# A minibinder interface on a FecR domain

The starting design was a 64-residue minibinder whose two helices and connecting loop lay against the strands of a FecR domain-containing protein from Alphaproteobacteria. No experiments were performed: all structures and outcomes were computational predictions.

Target sequence: MFKKFCLASAMIIVGIVASTAQSLAANPDVGSVTRLENDASIIRAGSEIPLEIGAAIKENDEITSGKDARVEITFTDGTTLRIGENARIGIDEFLYDPDNNVGNAIIGALQGPFRFITGKIGELKNKRIEVKSSLATIGIRGTDFWGGPSQGTYGVFLFEGTIVVFNAQGGRIVSVPGTGVDVDGADKAPAAAEAWGSARAEAALATVTFR

Starting binder sequence: MLNDKKKSKVLEKIFDFVEKISKEKGKPLSGDFFDIDDKEFSEEDKKEYEEIKKEMKELLKELK

Computed backbone of the complex, before any changes:
């Protein structure tokens, strides 16, 4: 009779499932993919997973995108991150805890164009909201801004709010909508903010506009 | 060895200061953080600005 085999197997299976469930509970979703055009992937714990609309986003995910791709991530607080083609963007930290008035959002802009629109996390008392690239850190207070390659350099363009763009060589406060800064290298201070002409601003927006 | 909590505090002070001055002047404050025209600042605001600049300089040294 095989009755005793069923009992032993069930106990082993339960143990494995409980261990897996604890791991999932320790790393909650911080957002989801709400729009997607063309090819993109999540790199998670060393594995590459093709991206689909509705895919959960977790801390330490890296989003990679291919040619002509567009990805929109909507975080739990309503923050949106739009990613253009040929990009690598890390979700290094995201915590939205309104009950304790604490929020953290740290985004790694490793490659490619993006647009960041601050959600309710920006209203919290104790907050840290940053986008980090290899050339500069962008500190954020209630913003809508674009970052990425523009006219042969790295550009940071403000639609709304206030940002501070800094590296080891200097820092810029950008708070006038329609202005942007160039960052020509990690060894050069961010340049003076200037109004971008409509052609440059439209080209930047097109990199993160869905078709 | 960047202290993220220290960086957060410096950025928070910068944003709070910028918001305060922008409200007083009725227009956004922009530019090189280390070269803001402070001629029309109150003595209290000038002192606060110099303190924040000092903190930001220390932060930038840790990045180098």
């Amino acid at each position: 009779m095989f009755k005793k085999f069923c009992l032993a197997s069930a106990m082993i299976i339960v143990g494995i499932v409980a261990s897996t469930a604890q791991s999932l509970a320790a790393n909650p979703d911080v957002g989801s993919v709400t729009r997607l055009e063309n090819d993109a992937s999540i790199i998670r714990a060393g594995s590459e997973i093709p991206l689909e609309i509705g895919a959960a986003i977790k801390e330490n995910d890296e989003i990679t995108s291919g040619k002509d791709a567009r990805v929109e991530i909507t975080f739990t607080d309503g923050t949106t991150l739009r990613i253009g083609e040929n990009a690598r963007i890390g979700i290094d930290e995201f915590l939205y805890d309104p009950d304790n008035n604490v929020g953290n959002a740290i985004i790694g802009a490793l490659q490619g164009p993006f647009r960041f629109i601050t959600g309710k996390i920006g209203e919290l008392k104790n907050k840290r909201i940053e986008v980090k690239s290899s050339l500069a850190t962008i500190g954020i207070r209630g913003t809508d801004f674009w970052g990425g390659p523009s006219q042969g350099t790295y550009g940071v363009f403000l639609f709304e709010g206030t940002i501070v763009v800094f590296n080891a060589q200097g820092g810029r406060i950008v708070s006038v909508p329609g202005t942007g800064v160039d960052v020509d290298g990690a060894d050069k201070a961010p340049a003076a903010a200037e109004a971008w002409g409509s052609a440059r601003a439209e080209a930047a927006l097109a990199t993160v506009t869905f078709r | 060895m960047l202290n993220d909590k220290k960086k957060s505090k410096v950025l928070e002070k910068i944003f709070d200061f910028v918001e305060k001055i922008s409200k007083e002047k009725g227009k956004p404050l922009s530019g090189d953080f280390f070269d803001i025209d402070d001629k029309e600042f109150s003595e209290e605001d000038k002192k606060e600005y110099e303190e924040i600049k000092k903190e930001m300089k220390e932060l930038l040294k840790e990045l180098k």

Helix 1 crossed the target's Arg128, Val164 and Arg141, the loop followed the stretch from Gly171 to Ser175, and helix 2 covered Phe166 and the turn around Ala168. Residues numbered up to 64 here belong to the binder, and those above 120 to the target. Each mutant was built from and compared with the reference, the best design at that point.

## The loop and its flanking helices

The first edit, D32T, replaced a loop aspartate resting against the target's Arg172. It was predicted to worsen binding. Threonine still touched Arg172, but hydrogen bonds from Ser30 to Ser175 and from the Phe33 backbone to Gly171 disappeared, suggesting that the branched residue disturbed the loop.

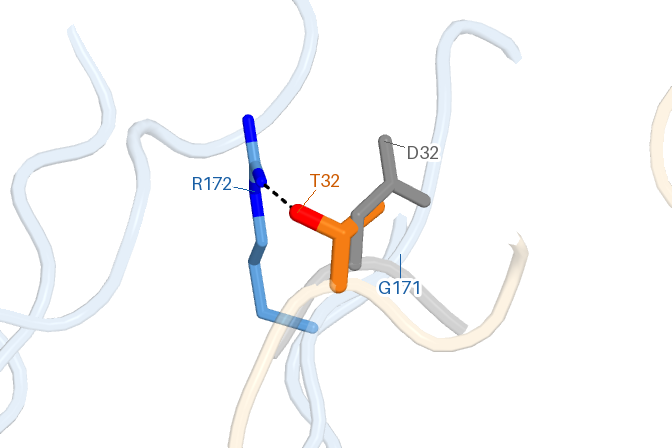
D32T beside the target's Gly171 and Arg172, with the old side chain gray, the new one orange and target residues blue. Here and below, any dashes link polar atoms that lie close in one sampled model; the text counts only contacts that most of the models share.

In F33E+L60Y, the outgoing Phe33 had bonded to Gly171 and leaned on Ile173, while Leu60 had touched Gly170. Introduced together, the edits were a large setback for predicted binding. Tyr60 reached Phe166 and bonded to the Gly171 backbone, but the loop lost its backbone bonds to Gly171 and Ile173. A charge beside nonpolar Ile173 or crowding by tyrosine could have been responsible.

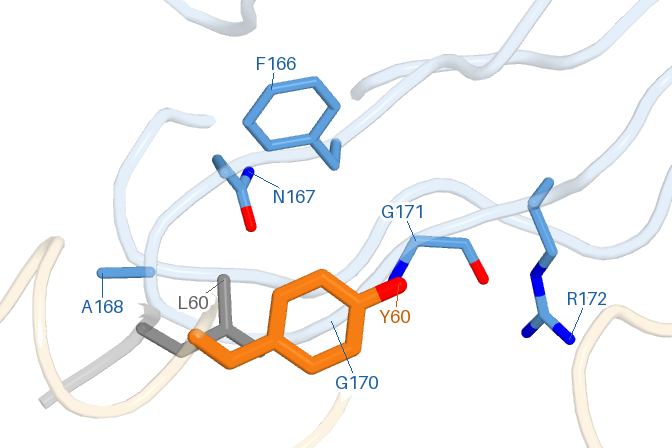
L60Y near the target's Phe166, Gly170 and Gly171.

K7Q altered a helix 1 lysine that touched Phe166 and lay near the target's positive Arg128 and Lys132. The change seemed to help predicted binding, and this mutant became the reference. Glutamine kept the Phe166 contact and hydrogen-bonded to Glu130, probably also relieving repulsion between like charges.

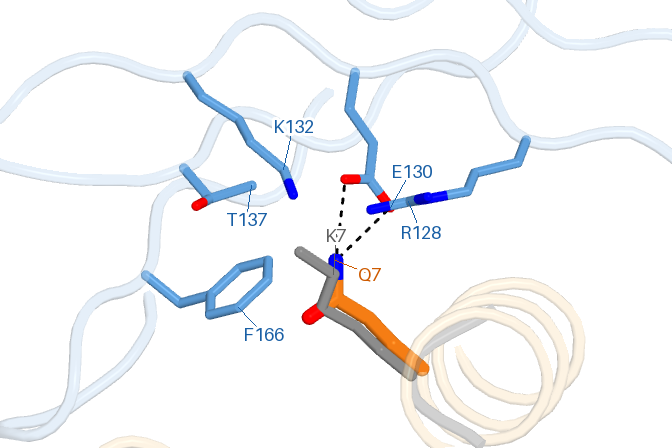
K7Q among the target's Arg128, Glu130, Lys132 and Phe166.

Leu29 bonded to the target's Ser175 through its backbone. With L29N in its place, the reference remained the better predicted binder. That bond survived, but the bonds from Ser30 to Ser175 and from Phe33 to Gly171 did not, so leucine may have helped to shape the loop.

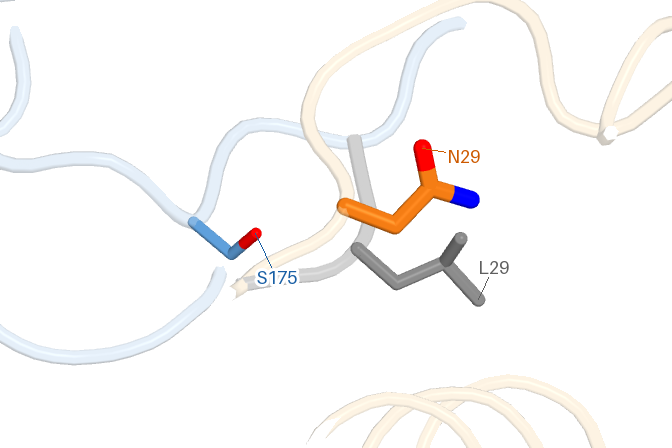
L29N next to the target's Ser175.

## Helix 1 across the strands

D4K reversed the charge of a residue salt-bridged to the target's Arg128. For this mutant, predicted affinity held steady. Lysine still lay against Arg128 without the bridge, implying that this pairing near the binder's end contributed little.

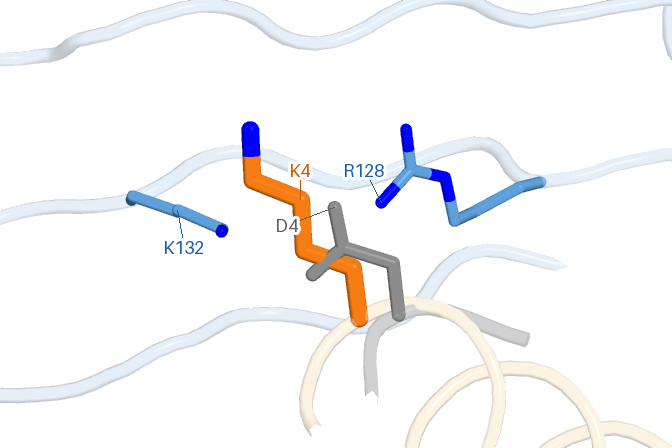
D4K beside the target's Arg128 and Lys132.

F15V removed a ring that covered the target's Gly139 to Arg141 and Thr162 to Val164. Carrying it, the binder was impaired in predicted binding. Valine no longer reached Ile140, Thr162 or Ile163, and polar contacts shifted at Gln7 and Ser8. It was probably too small to cover this patch.

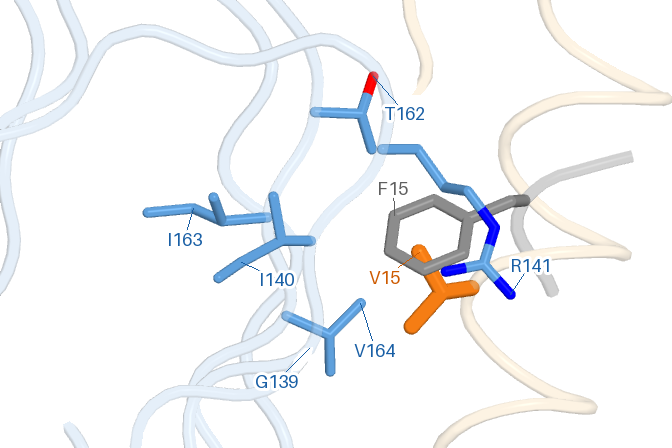
F15V over the target's Gly139 to Arg141 and Thr162 to Val164.

## Helix 2 and the surroundings of Arg141

L60N put a polar side chain in place of the leucine touching Gly170. Predicted binding worsened greatly. Asparagine bonded to the Ala168 backbone, while distant contacts, including Gln7 with Glu130, were lost. The new bond apparently could not replace a nonpolar fit against the turn.

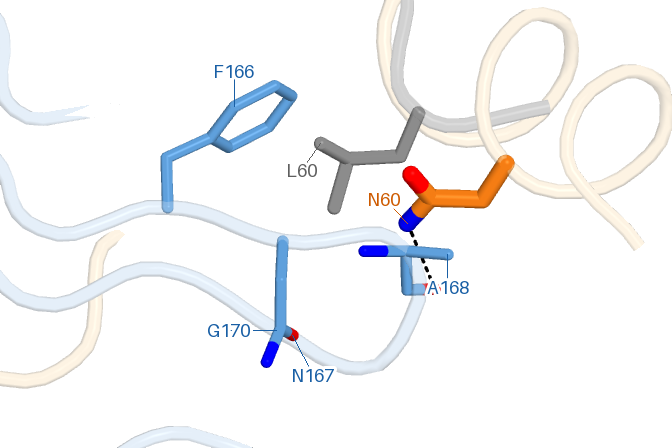
L60N beside the target's Phe166, Ala168 and Gly170.

E12D+M56F changed a glutamate that only grazed Lys125 and Arg141 and a methionine lying on Phe166. The pair improved predicted binding and was carried forward. Asp12 formed a salt bridge with Arg141, and Phe56 spanned Phe166 and Gly171. Either edit could have explained the gain from this comparison alone.

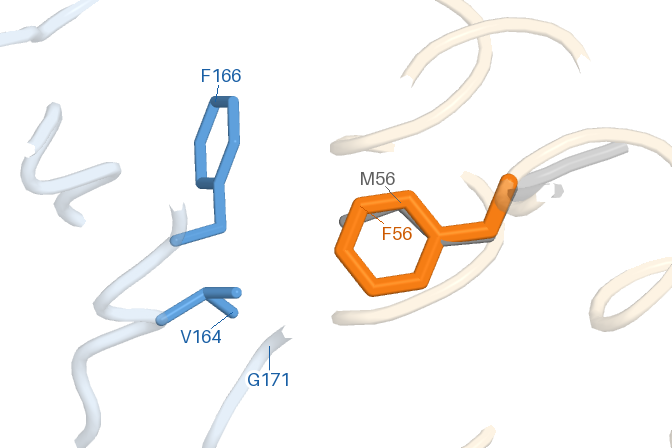
M56F near the target's Val164, Phe166 and Gly171.

D12E then reverted the aspartate that bridged to Arg141. The change seemed to do nothing to predicted binding, and Asp12 stayed. Glu12 made only glancing contact, although the binder's Glu19 picked up a bridge to Arg141. The earlier gain therefore probably came from Phe56, whose flat ring suited an aromatic neighbour and an exposed glycine.

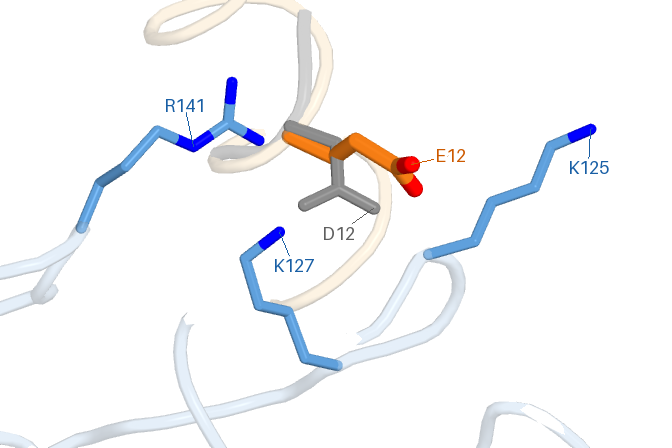
D12E near the target's Lys125, Lys127 and Arg141.

## Around the Gly170 turn and Arg141

G31M+D32E replaced a glycine backbone-bonded to Ile173 and an aspartate that now only brushed Gly171 and Arg172. The reference was predicted to remain the better binder. Met31 kept the backbone bond, and Glu32 gained a bridge to Arg172 and a bond to Gly171, although Ser30 lost its bond to Ile173. Losing glycine's conformational freedom may have been costly, but the edits were not separated.

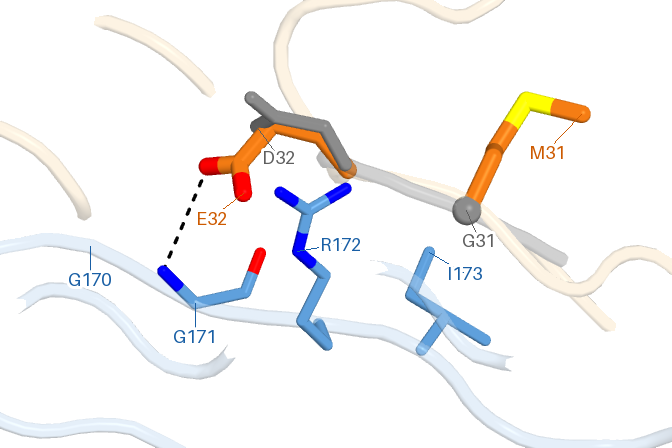
G31M+D32E along the target's Gly170 to Ile173.

L60A shortened the leucine, which by then touched both Ala168 and Gly170. Predicted affinity declined. Alanine retained only Ala168, and Phe56 lost contact with Gly171. Together with the asparagine result, this suggested that the site needed leucine's nonpolar bulk.

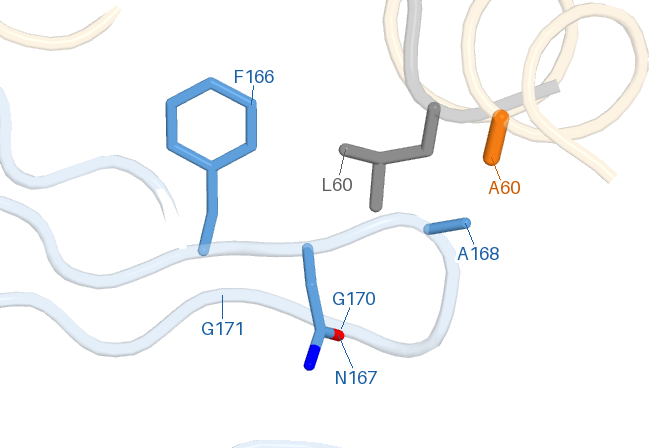
L60A facing the target's Ala168, Gly170 and Gly171.

D16S removed an aspartate that had bridged to Arg141 in the starting design but had no stable contact in the reference. Predicted binding was essentially unchanged. Serine made no lasting contact either, consistent with a dispensable bridge.

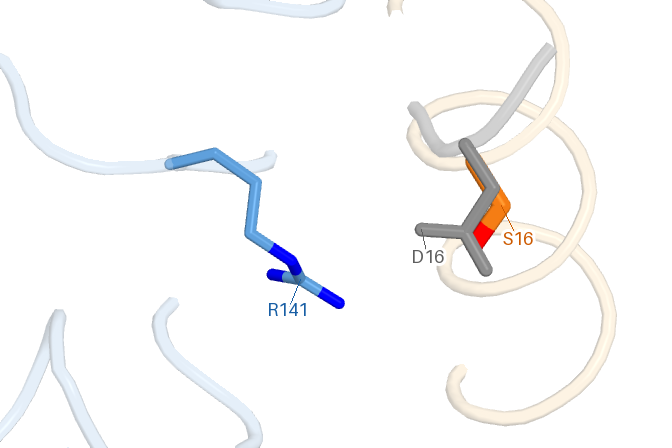
D16S near the target's Arg141.

F56L+K64M exchanged the ring on Phe166 and Gly171 and a terminal lysine that skimmed Ala168. The pair was predicted to worsen binding. Met64 settled against Ala168, but Leu56 had no persistent target contact. Loss of the ring was the likelier cause, although it was not tested alone.

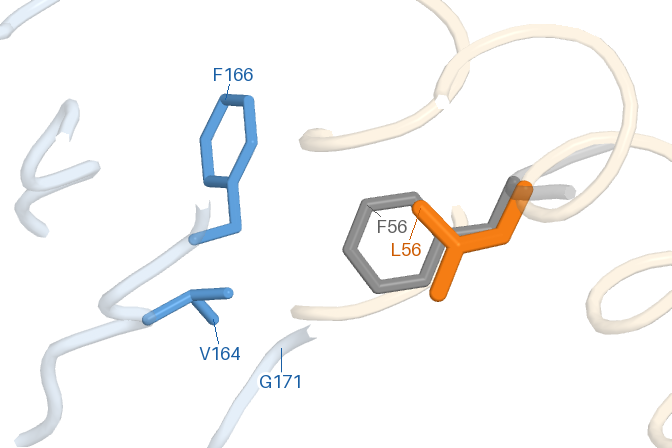
F56L near the target's Val164, Phe166 and Gly171.

## The loop along Gly171 to Val176

S30N replaced a serine then bonded to the Ile173 backbone. It was a neutral change for predicted binding. Asparagine bonded instead to Thr179 and to the backbone of Ser175 and Val176, perhaps merely trading bonds with water for bonds with protein.

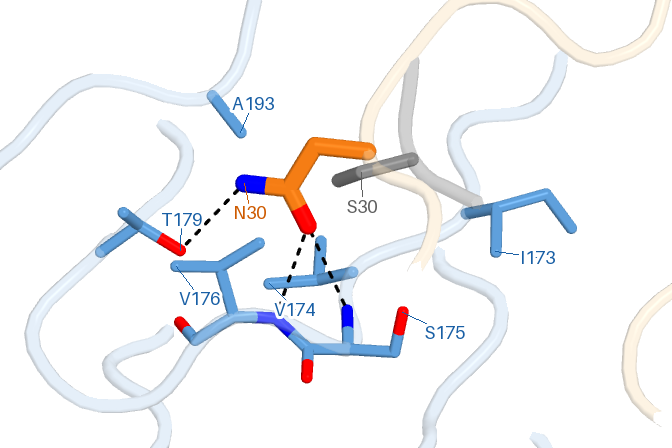
S30N near the target's Ile173, Ser175, Val176 and Thr179.

F33I changed the phenylalanine that leaned on Ile173 and was backbone-bonded to Gly171. It seemed to help predicted binding and entered the reference. Isoleucine preserved both interactions and also nestled against Gly171, while the binder's Ile14 reached Ile173. A compact nonpolar side chain probably allowed a closer fit.

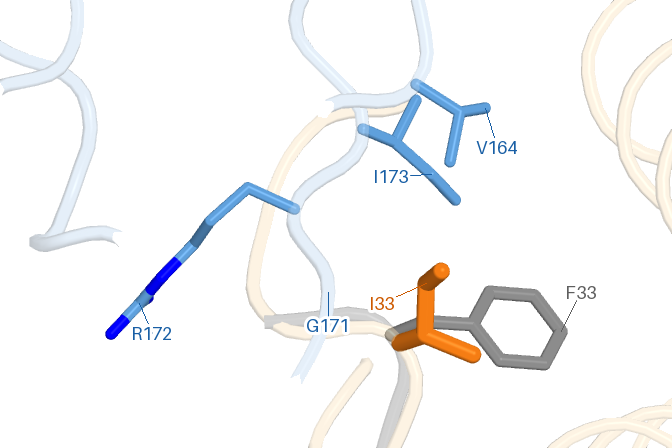
F33I beside the target's Val164, Gly171 and Ile173.

S30R enlarged the serine, now only loosely touching Ile173 to Val176. The mutant roughly matched the reference in predicted binding and was not retained. Arginine lay against Val176, and an intermittent bridge from Asp16 to Arg141 vanished, again suggesting tolerance at both binder positions.

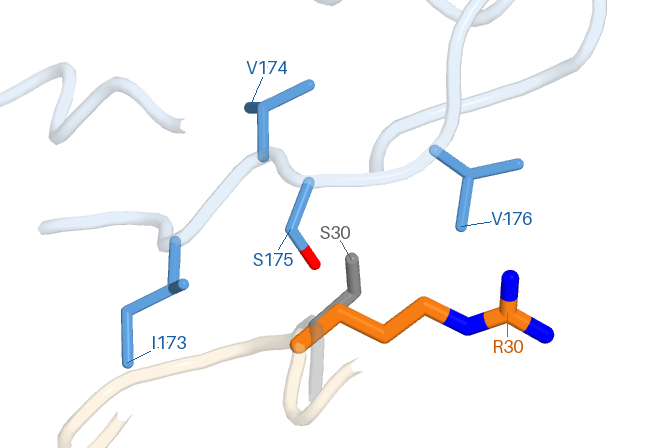
S30R along the target's Ile173 to Val176.

## The assembled interface

The best design carried K7Q+E12D+F33I+M56F. It was predicted to bind far better than the starting design, with a confidently modelled interface.

Final binder sequence: MLNDKKQSKVLDKIFDFVEKISKEKGKPLSGDIFDIDDKEFSEEDKKEYEEIKKEFKELLKELK

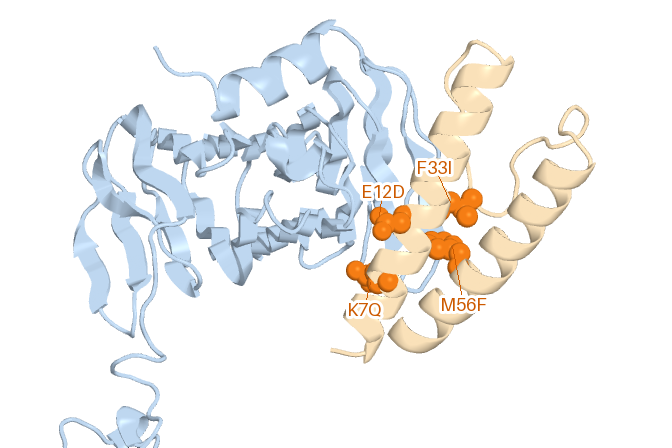
The final complex, with the target pale blue, the binder pale orange and side chains that differ from the start shown as orange spheres.

The predictions favored close nonpolar coverage of this target: phenylalanine at binder position 15 over the patch around Ile140 and Val164, phenylalanine at 56 against Phe166 and Gly171, leucine at 60 on the turn, and isoleucine at 33 beside Ile173. Near the target's Arg128 and Lys132, they preferred neutral, hydrogen-bonding glutamine to lysine at position 7.

They also favored a loop that kept its backbone bonds to Gly171, Ile173 and Ser175, with Leu29, Gly31 and Asp32 left in place. Positions 4, 12, 16 and 30 tolerated the substitutions tried. The changes to avoid were shrinking the nonpolar anchors at 15 and 60, making position 60 polar, and disturbing the loop, since added hydrogen bonds or salt bridges did not rescue predicted binding in such mutants.